Fitting a nanobody to a Pseudomonas thioesterase

The site on this thioesterase, from an unclassified Pseudomonas, poses a mixed chemical problem. Nonpolar side chains on its helices and loops lie beside acidic and basic ones, so a binder must cover greasy surface without burying charges unpaired. The structures and outcomes described here all came from computation, and none was measured in an experiment.

Target sequence: MDRNTFTPEQIIEASEALIHRRPIIVRRQVRWGDCDPAQVVYTPRFAEYAVAAAAFFFDDVFGKAFIARRADKSFGYPLRALSFEFEKSLTPHELFDMRVEVSAIRSRTFELTITGLRLDGEVAFRCLFVPICIAVDERRALPLPAEVRTALEEYMAECTTA

Starting nanobody: QVQLVESGGGLAQAGGSLRLSCAASGRISSDDTMAWFRQPPGKEREFVAAGLGGFRRTYYADSVKGRFTISRDNAKNTVYLQMNSLKPEDTAVYYCAAFRFDRAWFYYETLYWGQGTQVTVSS

Structure prediction before any mutation:
Amino acid sequence: MDRNTFTPEQIIEASEALIHRRPIIVRRQVRWGDCDPAQVVYTPRFAEYAVAAAAFFFDDVFGKAFIARRADKSFGYPLRALSFEFEKSLTPHELFDMRVEVSAIRSRTFELTITGLRLDGEVAFRCLFVPICIAVDERRALPLPAEVRTALEEYMAECTTA
Amino acid sequence: QVQLVESGGGLAQAGGSLRLSCAASGRISSDDTMAWFRQPPGKEREFVAAGLGGFRRTYYADSVKGRFTISRDNAKNTVYLQMNSLKPEDTAVYYCAAFRFDRAWFYYETLYWGQGTQVTVSS
Repeated sequence: MDRNTFTPEQIIEASEALIHRRPIIVRRQVRWGDCDPAQVVYTPRFAEYAVAAAAFFFDDVFGKAFIARRADKSFGYPLRALSFEFEKSLTPHELFDMRVEVSAIRSRTFELTITGLRLDGEVAFRCLFVPICIAVDERRALPLPAEVRTALEEYMAECTTA
Repeated sequence: QVQLVESGGGLAQAGGSLRLSCAASGRISSDDTMAWFRQPPGKEREFVAAGLGGFRRTYYADSVKGRFTISRDNAKNTVYLQMNSLKPEDTAVYYCAAFRFDRAWFYYETLYWGQGTQVTVSS
């Protein structure tokens, strides 16, 4: 594959795309603005990458159910924990993939393992991404709704049979 | 402050078509989710169609899939619902709504609801 075909303006608007659904894999291009003067990605930018991958995951796995369930009733899934292990650098303009896997389902939380993969197959980073279910109006932790638990279990099952 | 105004409702025959429009009076981000809901007589409001993630993905209720199409014209700040092969059970007040996916809380925050437009389908 040649370098991606985006212009500078298109890179800003289309820097990421969903390329696979089970598991969810998001392809992203490192932008120059993500990097420090040593021309590697600034550490805090990895949190933004993980959030972006998780957003694609939430949209694909839960989006229809959340909207269809009457959007005037809100549960939120803010992060309780986010951690990274970094293995290889990412550099300007590099394309890389983020694979999202469900690694645990608990009473009020679940865990995503988000693996950053260089296109040559090397792991750039591993992220543990831990949302917690809350009632947005009351800001109180709640057990995962049954439909959310079911969707997570179905995702795990689909990923092992794909 | 944004207002959503629906139009294009009215009376249609079974098998006919209508196109609903939802015009926003202010700027809505191109990444916001736009959706249509409907409330049939004597029933609760129900989901019809949505364009999530700035319309990167669209979803439809099973009852309208293949017959209805949601679309968006960002330049005109307008969302459409093309309704084909109308049935009497499509009779309802149709509402446009805007939502924002909150990346800090990972939920869809309701931004605005429209006032609704009546669609009546006779047999």

Residues are numbered sequentially along each chain, not by an antibody scheme. Every replacement was made in the nanobody, and each step was compared with the incumbent, the best design up to that point.

1. Y107F removed the hydroxyl from a CDR3 tyrosine that lay against target S74, G76 and V136. The design scored above the starting nanobody and became the incumbent. The phenylalanine kept S74 and V136. The hydroxyl had shown no hydrogen bond to the target, so dropping it may have saved the cost of shedding its water.

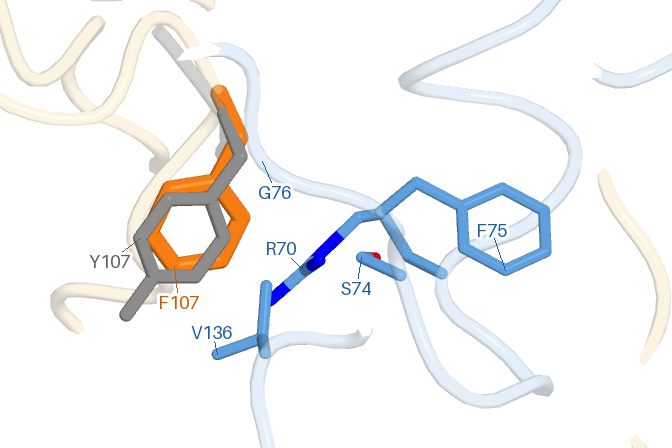
Y107F beside target S74, G76 and V136, with the old side chain gray, the new one orange and target residues blue. Throughout, dashed lines are the polar contacts of just the one model drawn; the text counts only contacts that most of the models share.

2. L52H, R56A and R57S changed CDR2 together. L52 had rested on target D59 and G63, R56 had grazed F56, and R57 had paired with D60 while lying against the like-charged R21. The predicted effect was negative, and the incumbent stayed. H52 kept only D59, A56 had no steady contact, and S57 made no salt bridge. Losing that charge pair may have hurt, but no single replacement could be blamed.

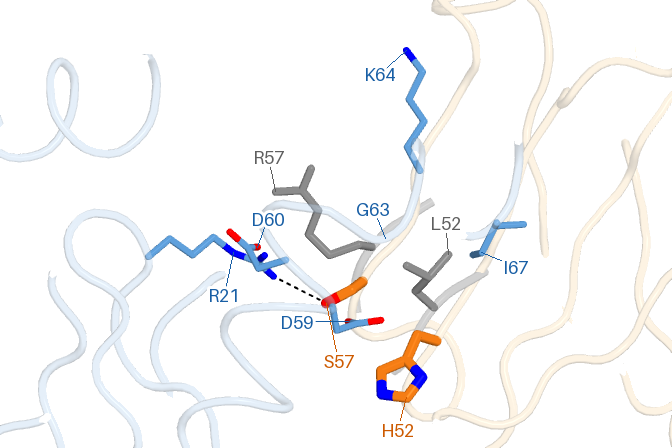
L52H and R57S near target R21, D59, D60 and G63.

3. F99Y added a hydroxyl to a CDR3 ring that touched target I67 and R70. It scored below the incumbent and was dropped. The tyrosine held I67 but lost R70, and its hydroxyl found no target partner, perhaps making it a polar burden.

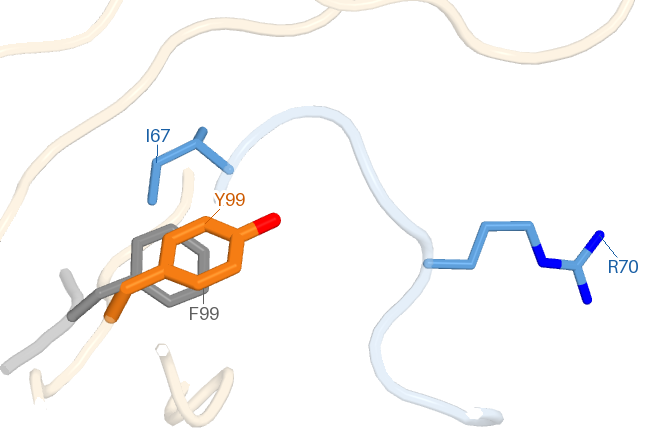
F99Y with target I67 and R70.

4. F106L altered the CDR3 residue nestled among target V51, A54, F58, Y77 and F129. It was predicted to destabilize the complex and was not kept. Leucine reached P131 but gave up V51 and A54, suggesting that it filled this nonpolar pocket less completely.

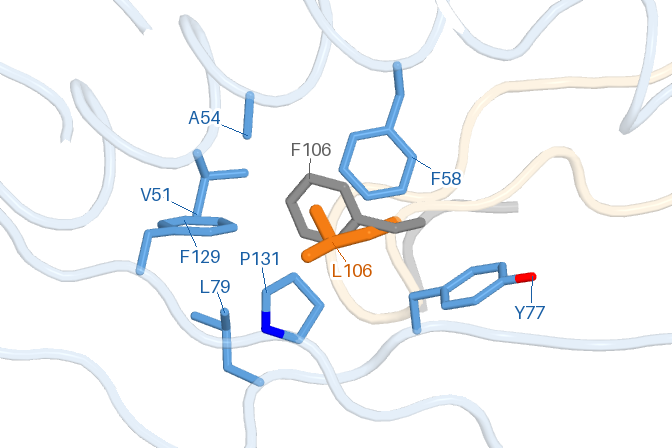
F106L among target V51, A54, F58, Y77, F129 and P131.

5. Y59H replaced a CDR2 tyrosine that leaned on target K64 and hydrogen-bonded to the backbone of D60. It scored about level with the incumbent, which remained. Histidine kept K64 without the hydrogen bond, while binder F47 and Y60 gained contacts with K64 that may have compensated.

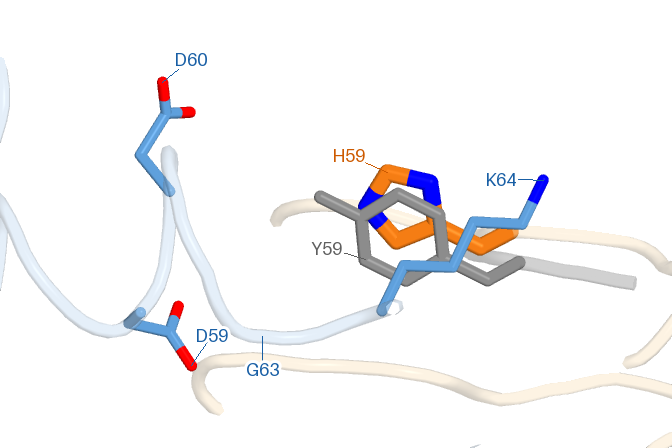
Y59H near target D60 and K64.

6. F106E put a carboxylate in place of the ring that contacted target V51, A54, F58, Y77 and F129. The predicted effect was strongly negative, and it was discarded. The nanobody adopted a different pose, in which E106 made only a backbone hydrogen bond with target Y77. Burying a charge in that pocket was probably too costly.

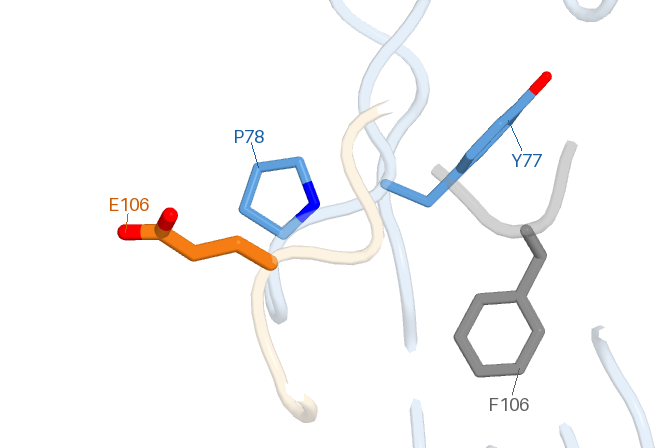
F106E near target Y77 and P78, with the old binder laid onto the new pose.

7. I28T in CDR1 came with F101Y and W105G in CDR3. I28 had no steady target contact, F101 touched target A55 and F58, and W105 covered P78 and I134 while pairing its backbone with Y77. The trio scored far below the incumbent and was set aside. No reliable pose emerged, so there were no new contacts to interpret.

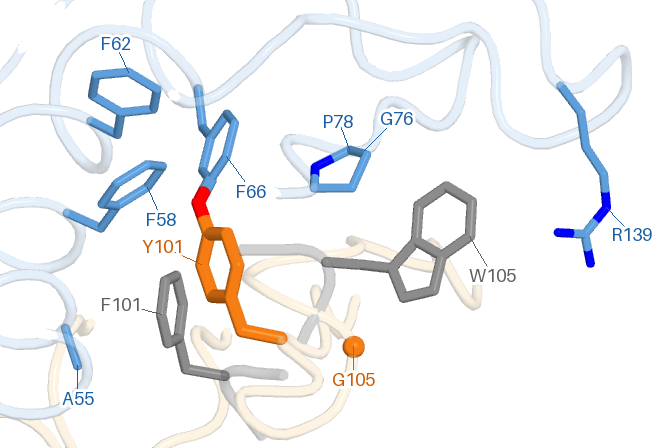
W105G and F101Y with target A55, F58, G76 and P78.

8. W105G alone removed the indole that covered target P78 and I134. It was predicted to destabilize the complex, leaving the incumbent in place. In a different pose, glycine just brushed target V51, and the backbone pairing with Y77 was gone. The indole probably helped hold the loop in position. The larger loss in step 7 suggested that I28T, F101Y or both had added harm there.

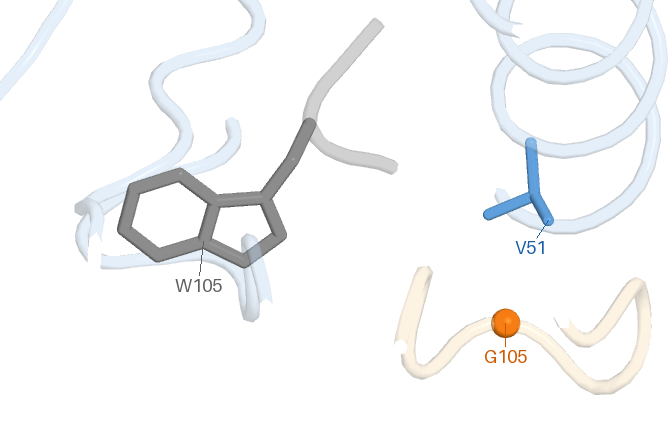
W105G near target V51, with the old binder laid onto the new pose.

9. L52T placed a smaller, polar residue where the CDR2 leucine met target D59 and G63. The predicted effect was positive, and this became the incumbent. Threonine hydrogen-bonded to D59, and binder R56 gained a salt bridge with D59 and contact with F56. A short hydrogen-bond donor seemed to suit the carboxylate better than a hydrocarbon, and may have let its neighbor move closer.

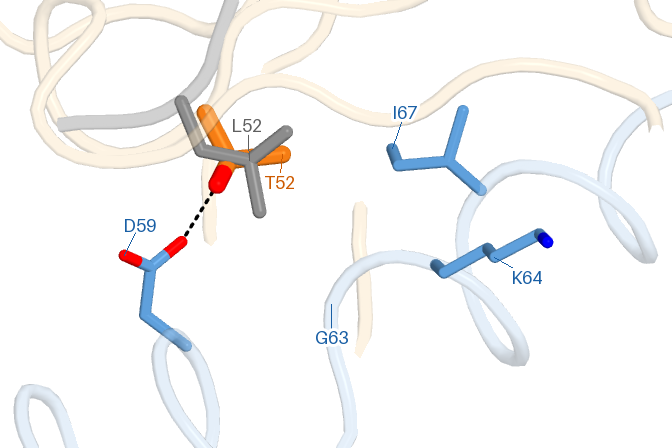
L52T with target D59 and G63.

10. Y108V shortened a CDR3 tyrosine that hydrogen-bonded to target D59, lay along G63, F66 and I67, and bonded to R70 through its backbone. The design scored far below the incumbent and was dropped. It had no trustworthy pose, plausibly because valine could neither cover that helix nor reach D59.

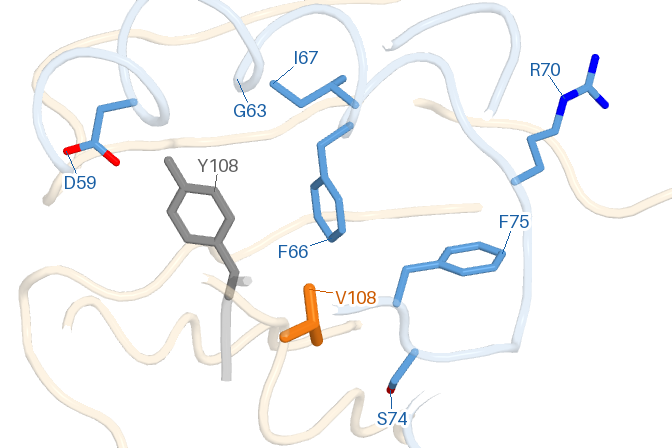
Y108V near target D59, G63, F66, I67 and R70.

11. Y108T put a hydroxyl on a short side chain at the same position, facing target D59, F66 and I67. It was predicted to destabilize the complex greatly and was not kept. Again the pose was unresolved, suggesting that a hydroxyl without the ring's reach was insufficient.

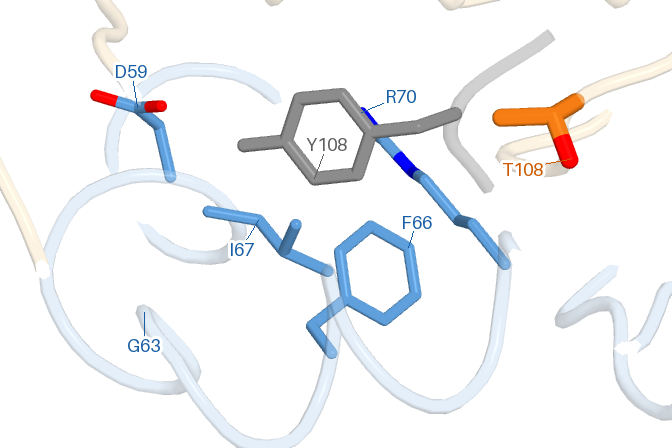
Y108T near target D59, F66 and I67.

12. Y108R exchanged that tyrosine, with its bond to target D59 and its helix contacts, for a long cation. The predicted effect was negative, so the tyrosine stayed. Arginine settled against target V136 and made no salt bridge with D59. Length alone apparently could not substitute for the aromatic ring.

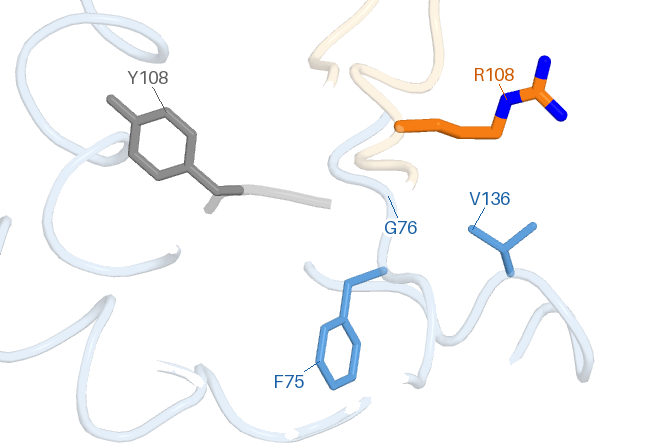
R108 from Y108R near target F75, G76 and V136, with the old binder laid onto the new pose.

13. R56L removed a CDR2 arginine that now lay on target L18 and F56 and paired with D59. It scored below the incumbent and was discarded. Leucine touched target F6 instead. Binder R57 picked up a salt bridge with D59, but that seemingly did not repay the loss of a residue supplying both charge and packing.

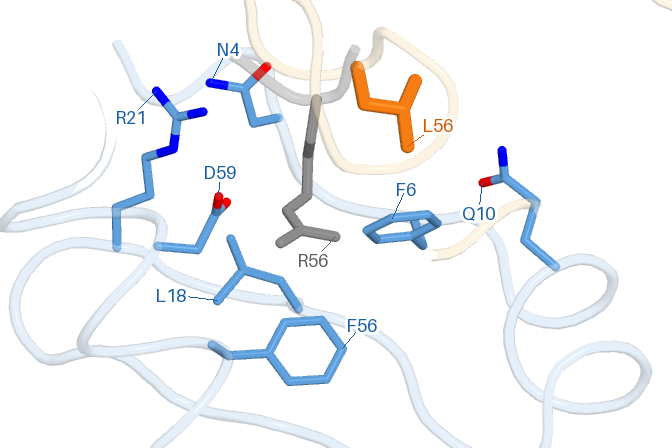
R56L with target F6, L18, F56 and D59.

14. F107V shrank the CDR3 ring that now contacted target R70, F75, G76 and V136. The predicted effect was roughly neutral, and phenylalanine was retained. Valine touched G76 and Y77. Together with step 1, this suggested that nonpolar character mattered more here than a ring.

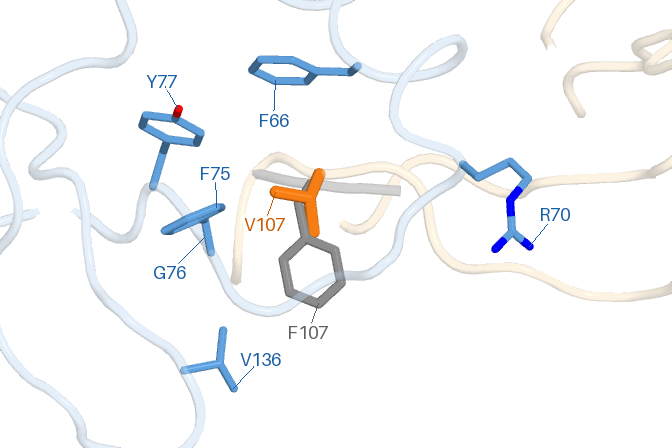
F107V with target R70, F75, G76, Y77 and V136.

15. F106M, E109R and L111D changed CDR3 together. F106 occupied the pocket bounded by target V51, A54, F58, Y77 and F129, E109 skimmed R70, and L111 had no steady contact. The design scored far above the incumbent and replaced it. The pose shifted: methionine traded F129 for A55, R109 lightly touched K73, and D111 formed a salt bridge with K73. A flexible pocket residue and a new charge pair could both have helped, but none of the three was tested alone.

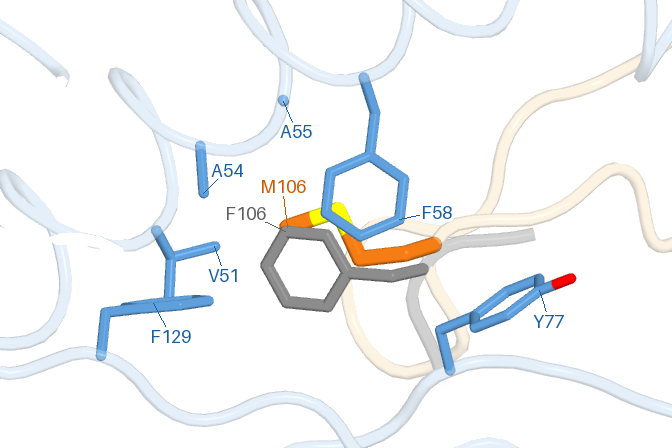
F106M among target V51, A54, A55, F58, Y77 and F129.

16. A50E introduced an acid at the start of CDR2, where alanine had only brushed target I67. The predicted effect was strongly negative, and alanine stayed. Glutamate formed a salt bridge with target R70, but the pose shifted, separating binder T52 from I67 and F107 from R70. The new pair may not have covered the cost of crowding and burying a charge.

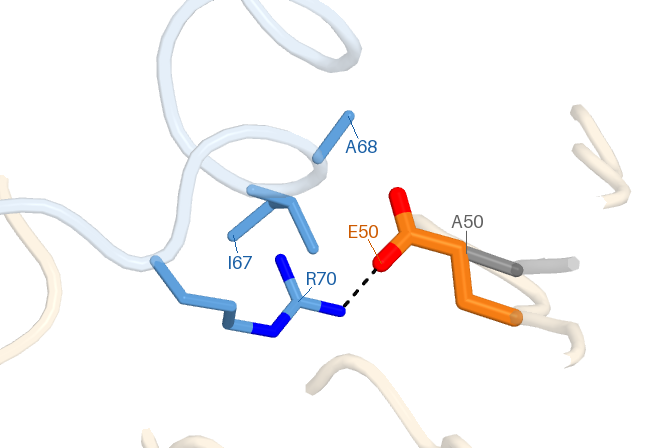
A50E with target I67, A68 and R70.

17. M106V shortened the CDR3 methionine that contacted target V51, A54, A55, F58 and Y77. It scored far below the incumbent and was dropped. Valine kept only F58 and Y77, and binder F107 lost target F66, R69 and R70. Underfilling the pocket probably unsettled the adjoining loop.

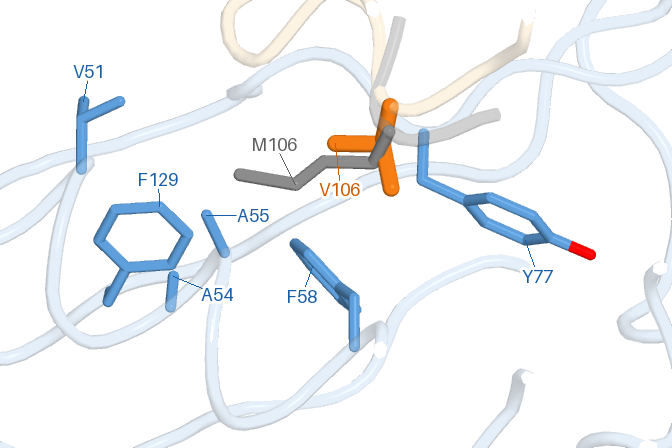
M106V among target V51, A54, A55, F58 and Y77.

The best design was the one from step 15, carrying L52T, F106M, Y107F, E109R and L111D. It scored far above the start, and its interface was predicted with confidence.

Final nanobody: QVQLVESGGGLAQAGGSLRLSCAASGRISSDDTMAWFRQPPGKEREFVAAGTGGFRRTYYADSVKGRFTISRDNAKNTVYLQMNSLKPEDTAVYYCAAFRFDRAWMFYRTDYWGQGTQVTVSS

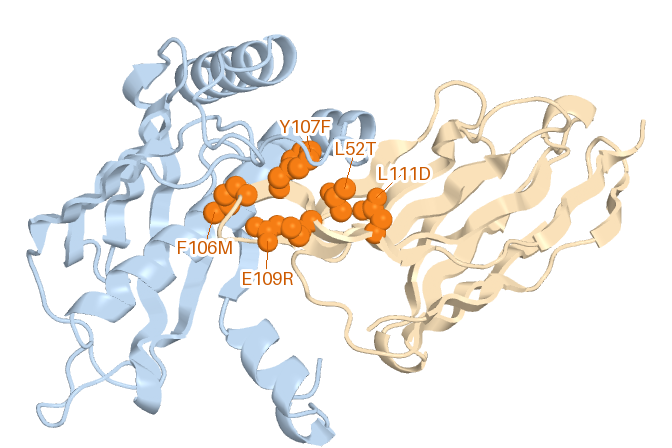
The final complex, with the target pale blue, the binder pale orange and side chains that differ from the start as orange spheres.

For this target, the predictions favored an interface carried by CDR3. Binder position 106 needed a nonpolar side chain long enough to reach target V51 and A54 as well as F58 and Y77, such as phenylalanine or the final methionine. Tryptophan suited 105, over target P78 and I134. Tyrosine outscored every alternative tried at 108, where it finally lay against target F66 and R70. Phenylalanine was preferred to tyrosine at 99 and 107, though valine also served at 107.

The predictions also favored polar partners for the target's charges. In CDR2, a small donor at 52 and arginine at 56 engaged target D59, while position 59 tolerated histidine. Binder R57, R103 and D111 paired with target D60, E16 and K73 respectively, although their individual worth was not isolated. The changes to avoid, by these predictions, were short side chains at 105, 106 or 108, leucine at 56 or 106, arginine at 108, and glutamate at 106 or 50, even where it could form a salt bridge.